# A nanobody against toxin FitB from Rosistilla

Target, toxin FitB: MFLLDTDHVSVLQRATGHSFEQLIRRLQSVPEENVFLSIVTFHERFRGWTSLIAKAKTDASVVLAYQRLRETLQEFSDVQLADFDDAAAKVFASYRSQKIRIGTMDLRIASIAIANDLTLLTRNTVDFVRVPNLRFEDWTAA

Starting nanobody (VHH): QVQLVESGGGLVQVGGSLRLSCVVSGSIDDLPVMGWYRQAPGKRREMVADIRSSGRTRYAGSVKGRFTISRDNAKKTSYLQMNNVKPEDTGVYYCRLVYGINYWGQGTQVTVSS

Predicted complex (target, then binder):
Amino acid sequence: MFLLDTDHVSVLQRATGHSFEQLIRRLQSVPEENVFLSIVTFHERFRGWTSLIAKAKTDASVVLAYQRLRETLQEFSDVQLADFDDAAAKVFASYRSQKIRIGTMDLRIASIAIANDLTLLTRNTVDFVRVPNLRFEDWTAA
Amino acid sequence: QVQLVESGGGLVQVGGSLRLSCVVSGSIDDLPVMGWYRQAPGKRREMVADIRSSGRTRYAGSVKGRFTISRDNAKKTSYLQMNNVKPEDTGVYYCRLVYGINYWGQGTQVTVSS
Repeated sequence: MFLLDTDHVSVLQRATGHSFEQLIRRLQSVPEENVFLSIVTFHERFRGWTSLIAKAKTDASVVLAYQRLRETLQEFSDVQLADFDDAAAKVFASYRSQKIRIGTMDLRIASIAIANDLTLLTRNTVDFVRVPNLRFEDWTAA
Repeated sequence: QVQLVESGGGLVQVGGSLRLSCVVSGSIDDLPVMGWYRQAPGKRREMVADIRSSGRTRYAGSVKGRFTISRDNAKKTSYLQMNNVKPEDTGVYYCRLVYGINYWGQGTQVTVSS
């Protein structure tokens, strides 16, 4: 079973190019019930749009940002979401005590993957190699 | 380059029939889950039906026995046969493809007139 990192979700959303073709070629053999998105990806999208609203210089920019926020809500409403629950929080606390030096959001995604026995699909292999016991692969690569 | 294009919407009389089609174009060859959602004015988008690559179907209770979803994998097309339509079936019908994430069409209007 697989967990899509934010970069893989973005590749699917763009829906074009070599990275997309590699990703869908690998996903086609995976039953749809075995593919998860992270609640952290939703949080990152949401934060991006709220930051854009806060920095907007024109009403047109605010309108667009709220439209994107509404689209994000719709995009995540009917997908399989993996949560940052008590089990993930225990994994996260363990990793922090080991002083794993990656970004907080990335460590939360890794903790969700571990707690749910998921393989993380990510382009950020350089950072995630630092996380003990995490299974991760880049399905956008050749 | 994934696009979902709905067609077949329009005006239909109560108790009548209408067939919606959705063609998936682009570089996706395998379509794991295809489906239909609808949105009436002032309401949230709601599930109508879906069909898996296995052929297994699901229906909303409000449409069971009246609507039939089918697919033609060679044409990368899903169909929604709407029979015995009711005024509450009025809304914008959106094609849905699930392939890791949701992909949506632009929607086609269905208006049920009495």

The site combined helical target residues, including L12, Q13, F20, I24, L27, Q28 and E32, with strand residue L37 and loop residue D78. The starting binder met its hydrophobic part mainly through Y99, I101 and Y103 of CDR3, while CDR1 and CDR2 both reached target E32. Numbering is sequential along each chain and follows no antibody scheme.

All structures and outcomes here are model predictions, and none was measured. Each mutant was made from the best design so far, called the parent, and compared with it.

## CDR3 and the surface around target L12 and D78

The first mutant carried V98L in CDR3, where the valine had no stable contact with the target. With V98L, predicted binding came out far stronger than for the parent, and the substitution was kept. The leucine only grazed target D78 and V79, but binder R58 gained a salt bridge to D78, and binder N102 engaged target Q74 and E75. The larger side chain may have acted indirectly, by changing how the loop sat.

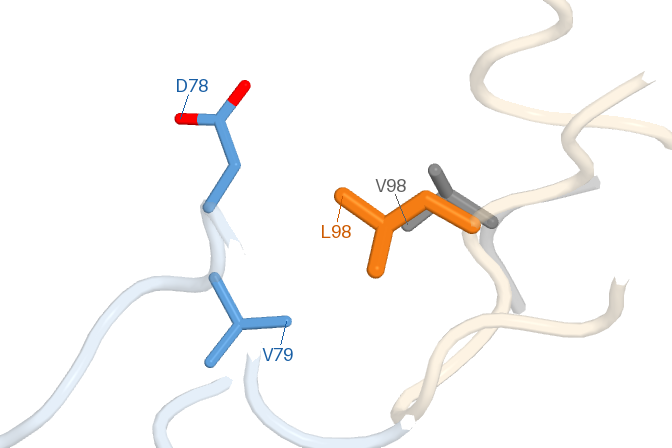
V98L beside target D78 and V79, with the old side chain gray, the new one orange and target residues blue. Throughout, dashed lines are the polar contacts of just the one model drawn; only those that persist from model to model count as bonds in the text.

Y103E replaced a CDR3 tyrosine that hydrogen-bonded to the backbone of target L12. The mutant complex was predicted to bind far less tightly than the parent's, so Y103 stayed. No reliable pose emerged, although a short, charged side chain plausibly suited this hydrophobic surface less than an aromatic ring did.

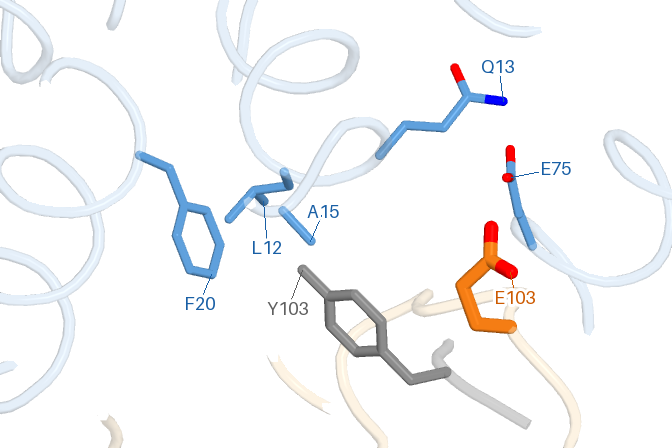
Y103E laid onto the parent's pose, with target L12, Q13, A15, F20 and E75.

N102H changed a CDR3 asparagine that lay against target E75 and hydrogen-bonded to the backbone of Q74, E75 and S77. Its computed effect on binding was about neutral, and the parent was retained. Histidine kept the S77 bond and contacted E75, D78 and V79, while binder R58, R96 and W104 lost polar contacts. New packing may have offset those losses.

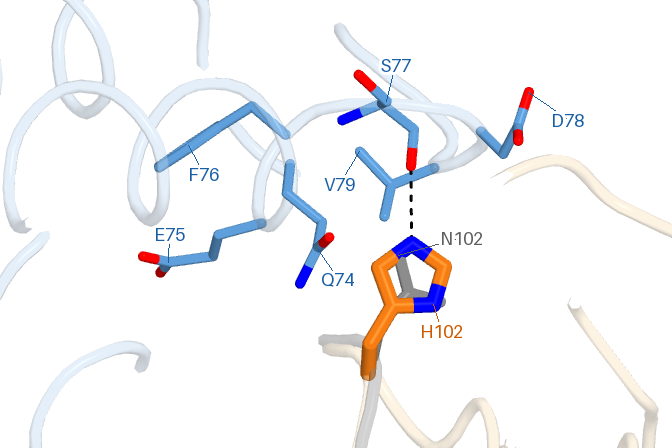
N102H with target residues Q74 through V79.

I28V and I101T came together. In the parent, I28 of CDR1 rested on target F20, and I101 of CDR3 on target L12, Q13 and L37. This form of the binder was predicted to grip far less tightly and was dropped. It could not be placed with confidence. Loss of hydrophobic surface was a likely cause, but the two substitutions could not be judged separately.

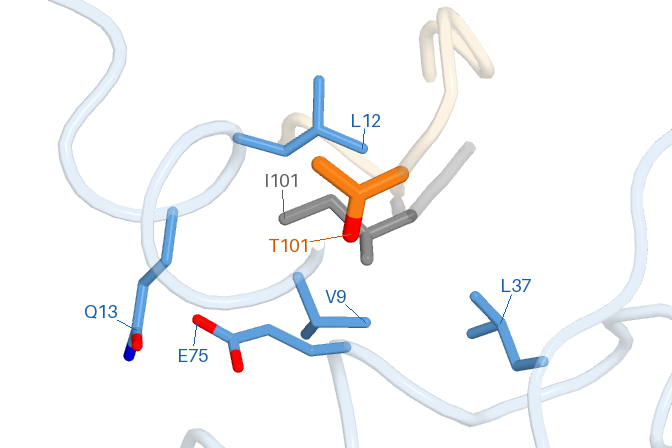
I101T laid onto the parent's pose, with target V9, L12, Q13, L37 and E75.

## The target helix around Q28

The next mutant combined S27G and Y99I. The CDR1 serine had brushed target F20 and I24, while the CDR3 tyrosine lay against target I24 and L27 and hydrogen-bonded to the backbone of I24 and Q28. The binder carrying both outperformed the parent in predicted binding and replaced it.

G27 made no lasting contact, and I99 covered target I24, L27 and Q28. In CDR1, I28 moved from target F20 to I24, and D29 and P32 reached target Q28. Two polar links to target D78 were lost. A compact hydrophobe and a more flexible loop may have fitted the helix better, though neither substitution was tested alone.

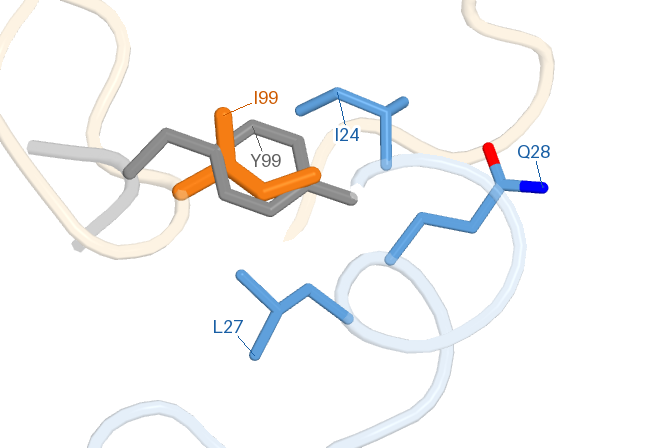
Y99I with target I24, L27 and Q28.

D30K reversed the charge of a CDR1 residue that touched target Q28 and bonded to it through the backbone. With D30K, modelled binding came out stronger, and this mutant became the parent. Lysine kept both contacts and added a hydrogen bond to target S29, while binder S53 gained one to target E32. Its reach probably helped, as may a positive charge near E32.

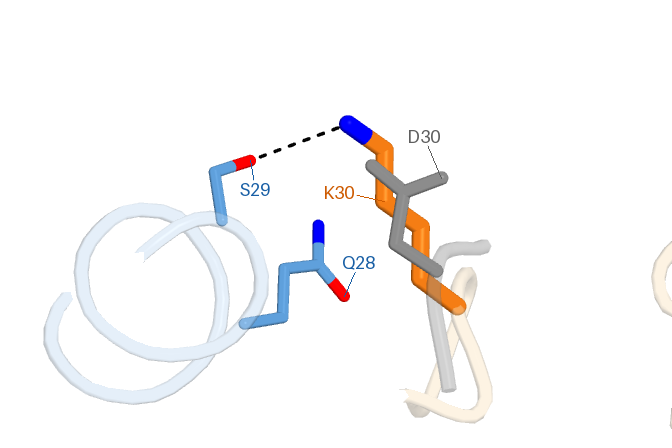
D30K with target Q28 and S29.

## The CDR3 tip and CDR2

G100M put a side chain on a CDR3 glycine that only skimmed target L4, L12, L27, V35, L37 and V79. The resulting complex was predicted to be less tight than the parent's, and glycine was kept. Methionine did pack against target L4, L12, V35, F36 and L37, but binder V33 and R52 lost their packing on target E32. The added bulk may have shifted the other loops.

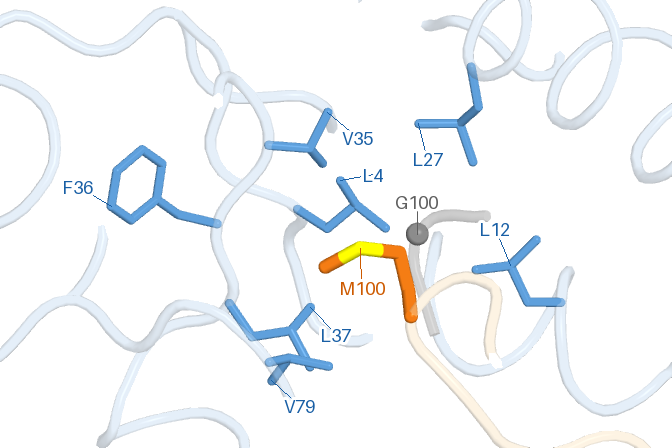
G100M among target L4, L12, L27, V35, F36, L37 and V79.

R52K altered the CDR2 arginine that leaned on target E32 and formed a salt bridge with it. The predicted effect on binding was roughly neutral, so R52 remained. Lysine still touched E32 but made no salt bridge, which suggested that the bridge itself contributed little.

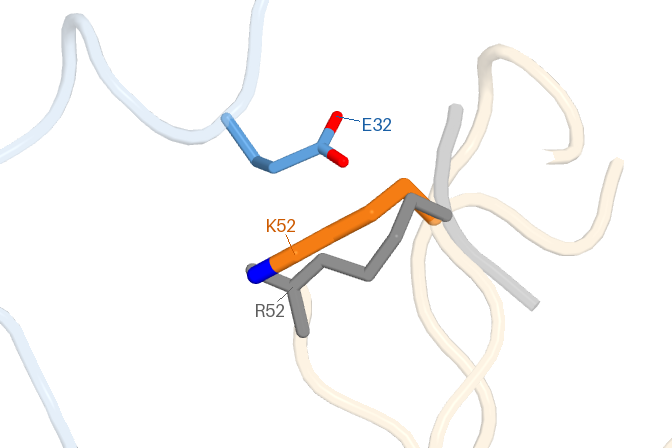
R52K beside target E32.

S53Y replaced the neighbouring CDR2 serine, which hydrogen-bonded to target E32. The S53Y form was computed to grip about as tightly as the parent and was not adopted. Tyrosine found no stable partner, so the serine's bond appeared dispensable and the ring seemed to stay out of the way.

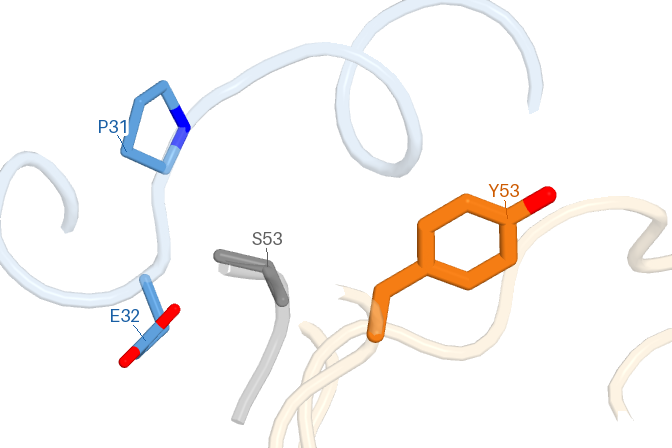
S53Y with target P31 and E32.

## The flanks at target L12 and E32

D29Q and Y103F were made together. D29 in CDR1 had a backbone hydrogen bond to target Q28, and Y103 in CDR3 both touched target L12 and bonded to its backbone. The double mutant fell short of the parent in predicted binding and was set aside. Q29 kept the backbone bond, while F103 contacted target L12 and F20 but lacked the hydroxyl to bond with L12. That loss was a plausible cause, although D29Q could also have contributed.

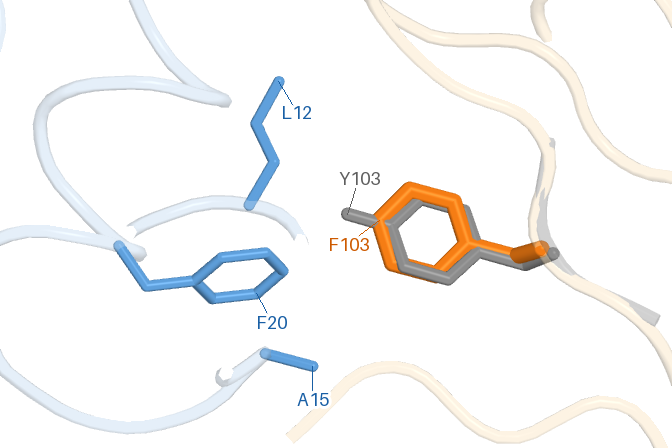
Y103F with target L12, A15 and F20.

S53N placed an amide where the CDR2 serine bonded to target E32. With S53N, predicted binding came out about equal to that of the parent, which was retained. Like tyrosine, asparagine made no persistent contact, again implying that little depended on this hydrogen bond.

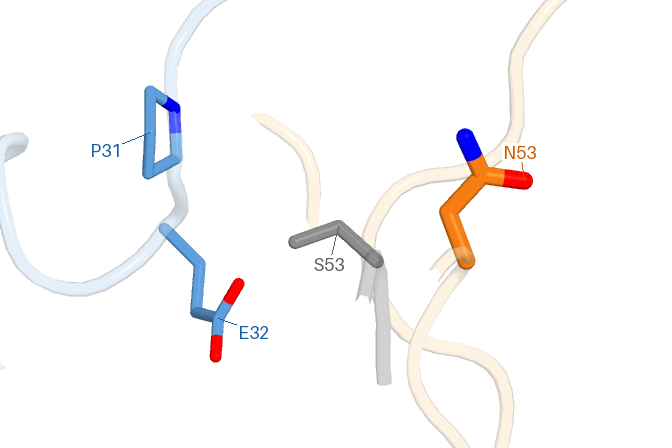
S53N with target P31 and E32.

I101S shortened the CDR3 isoleucine that sat against target L12 and Q13. This complex was predicted to bind less tightly than the parent's, and I101 stayed. Serine hardly reached either residue, and new contacts between binder N102 and target D78 evidently did not compensate. The position seemed to need hydrophobic bulk, consistent with the earlier mutant containing I101T.

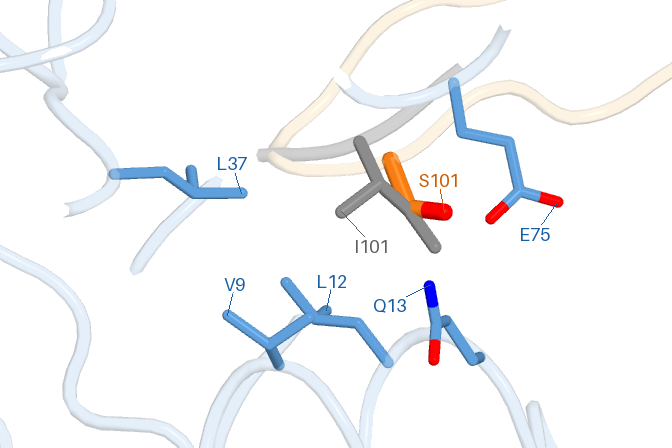
I101S with target V9, L12, Q13, L37 and E75.

## CDR3 beside target L27

G100I introduced a branched side chain at the glycine lying lightly over the target's hydrophobic patch. Its computed effect was a reduction in binding, so the parent stood. Isoleucine contacted target L12, E32 and V35, but binder V33, R52 and S53 each lost a contact with E32. Together with G100M, this suggested that the loop needed glycine's small size or backbone freedom.

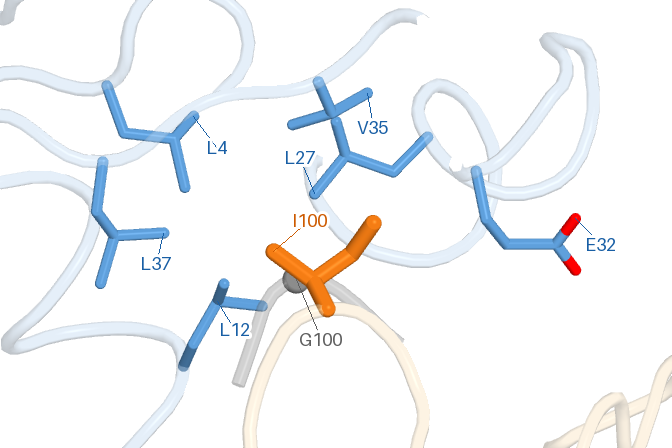
G100I among target L4, L12, L27, E32, V35 and L37.

I99D put an acid in place of the isoleucine covering target I24, L27 and Q28. The I99D form was predicted to hold the target far less tightly and was discarded. Its pose was too uncertain to assign contacts. Burying a carboxylate against I24 and L27 would probably have cost water interactions with nothing to replace them.

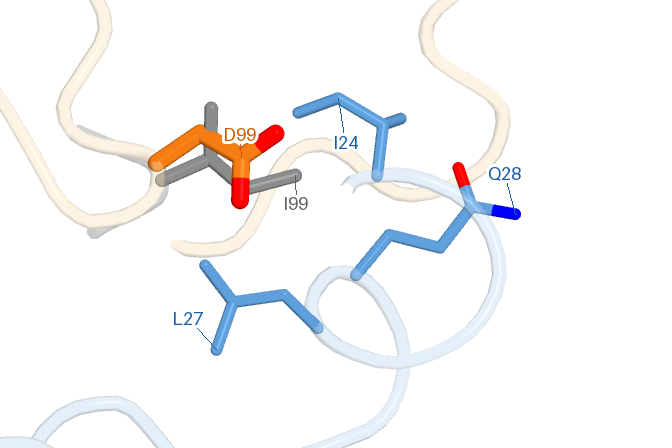
I99D laid onto the parent's pose, with target I24, L27 and Q28.

## CDR1 along target Q28 to E32

V33T exchanged a methyl for a hydroxyl on the CDR1 valine that touched target E32. The binder carrying it underperformed the parent in modelled binding, and valine was kept. Threonine preserved the contact and added a hydrogen bond to E32, while binder V2 and K30 lost packing on target A15 and Q28, respectively. The new bond may not have repaid the cost of removing water from the hydroxyl.

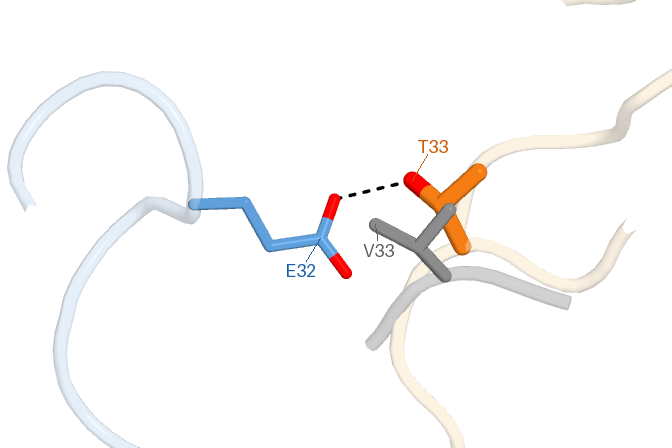
V33T beside target E32.

K30E reversed the charge of the CDR1 lysine that engaged target Q28 and hydrogen-bonded to S29. With K30E, predicted binding came out weaker, and lysine stayed. Glutamate touched both residues but bonded to neither, and binder S53 lost its bond to target E32. Both acids tried here trailed lysine, possibly because E32 repelled them.

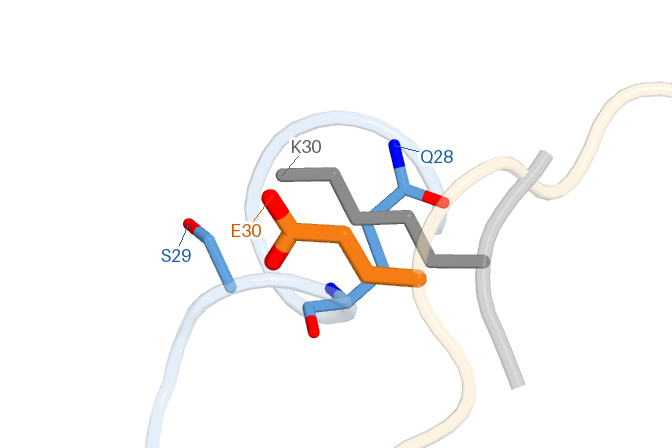
K30E with target Q28 and S29.

## The whole interface

The best design carried S27G, D30K, V98L and Y99I. It was predicted to bind far better than the starting nanobody, and its interface was modelled with confidence.

Final nanobody: QVQLVESGGGLVQVGGSLRLSCVVSGGIDKLPVMGWYRQAPGKRREMVADIRSSGRTRYAGSVKGRFTISRDNAKKTSYLQMNNVKPEDTGVYYCRLLIGINYWGQGTQVTVSS

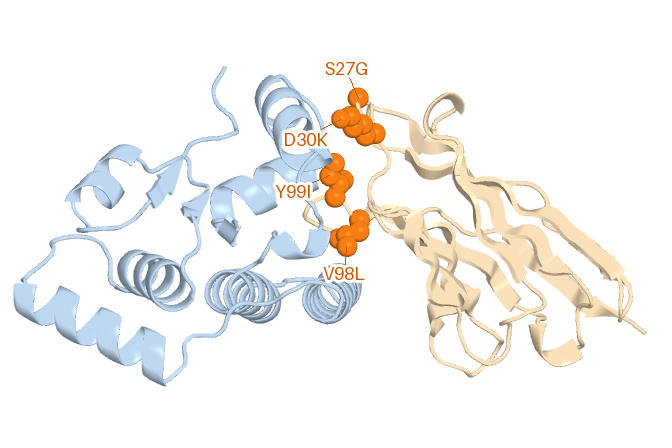
The final complex, with the target pale blue, the binder pale orange and the side chains that differ from the start as orange spheres.

The predictions favored a binder whose CDR3 covered the target's hydrophobic surface: isoleucine at 99 against target I24 and L27, a bulky hydrophobe at 101 against target L12 and Q13, and tyrosine at 103, probably for both ring and hydroxyl. Leucine was preferred to valine at 98 despite little direct contact. In CDR1, they favored lysine at 30 beside target Q28 and S29, and valine at 33 against target E32. Support for G27 came only alongside I99. CDR2 was more tolerant, accepting lysine at 52 and tyrosine or asparagine at 53.

The predictions argued against acids at binder positions 30, 99 and 103, small polar residues at 33 and 101, and bulky replacements for G100, even where these added contacts.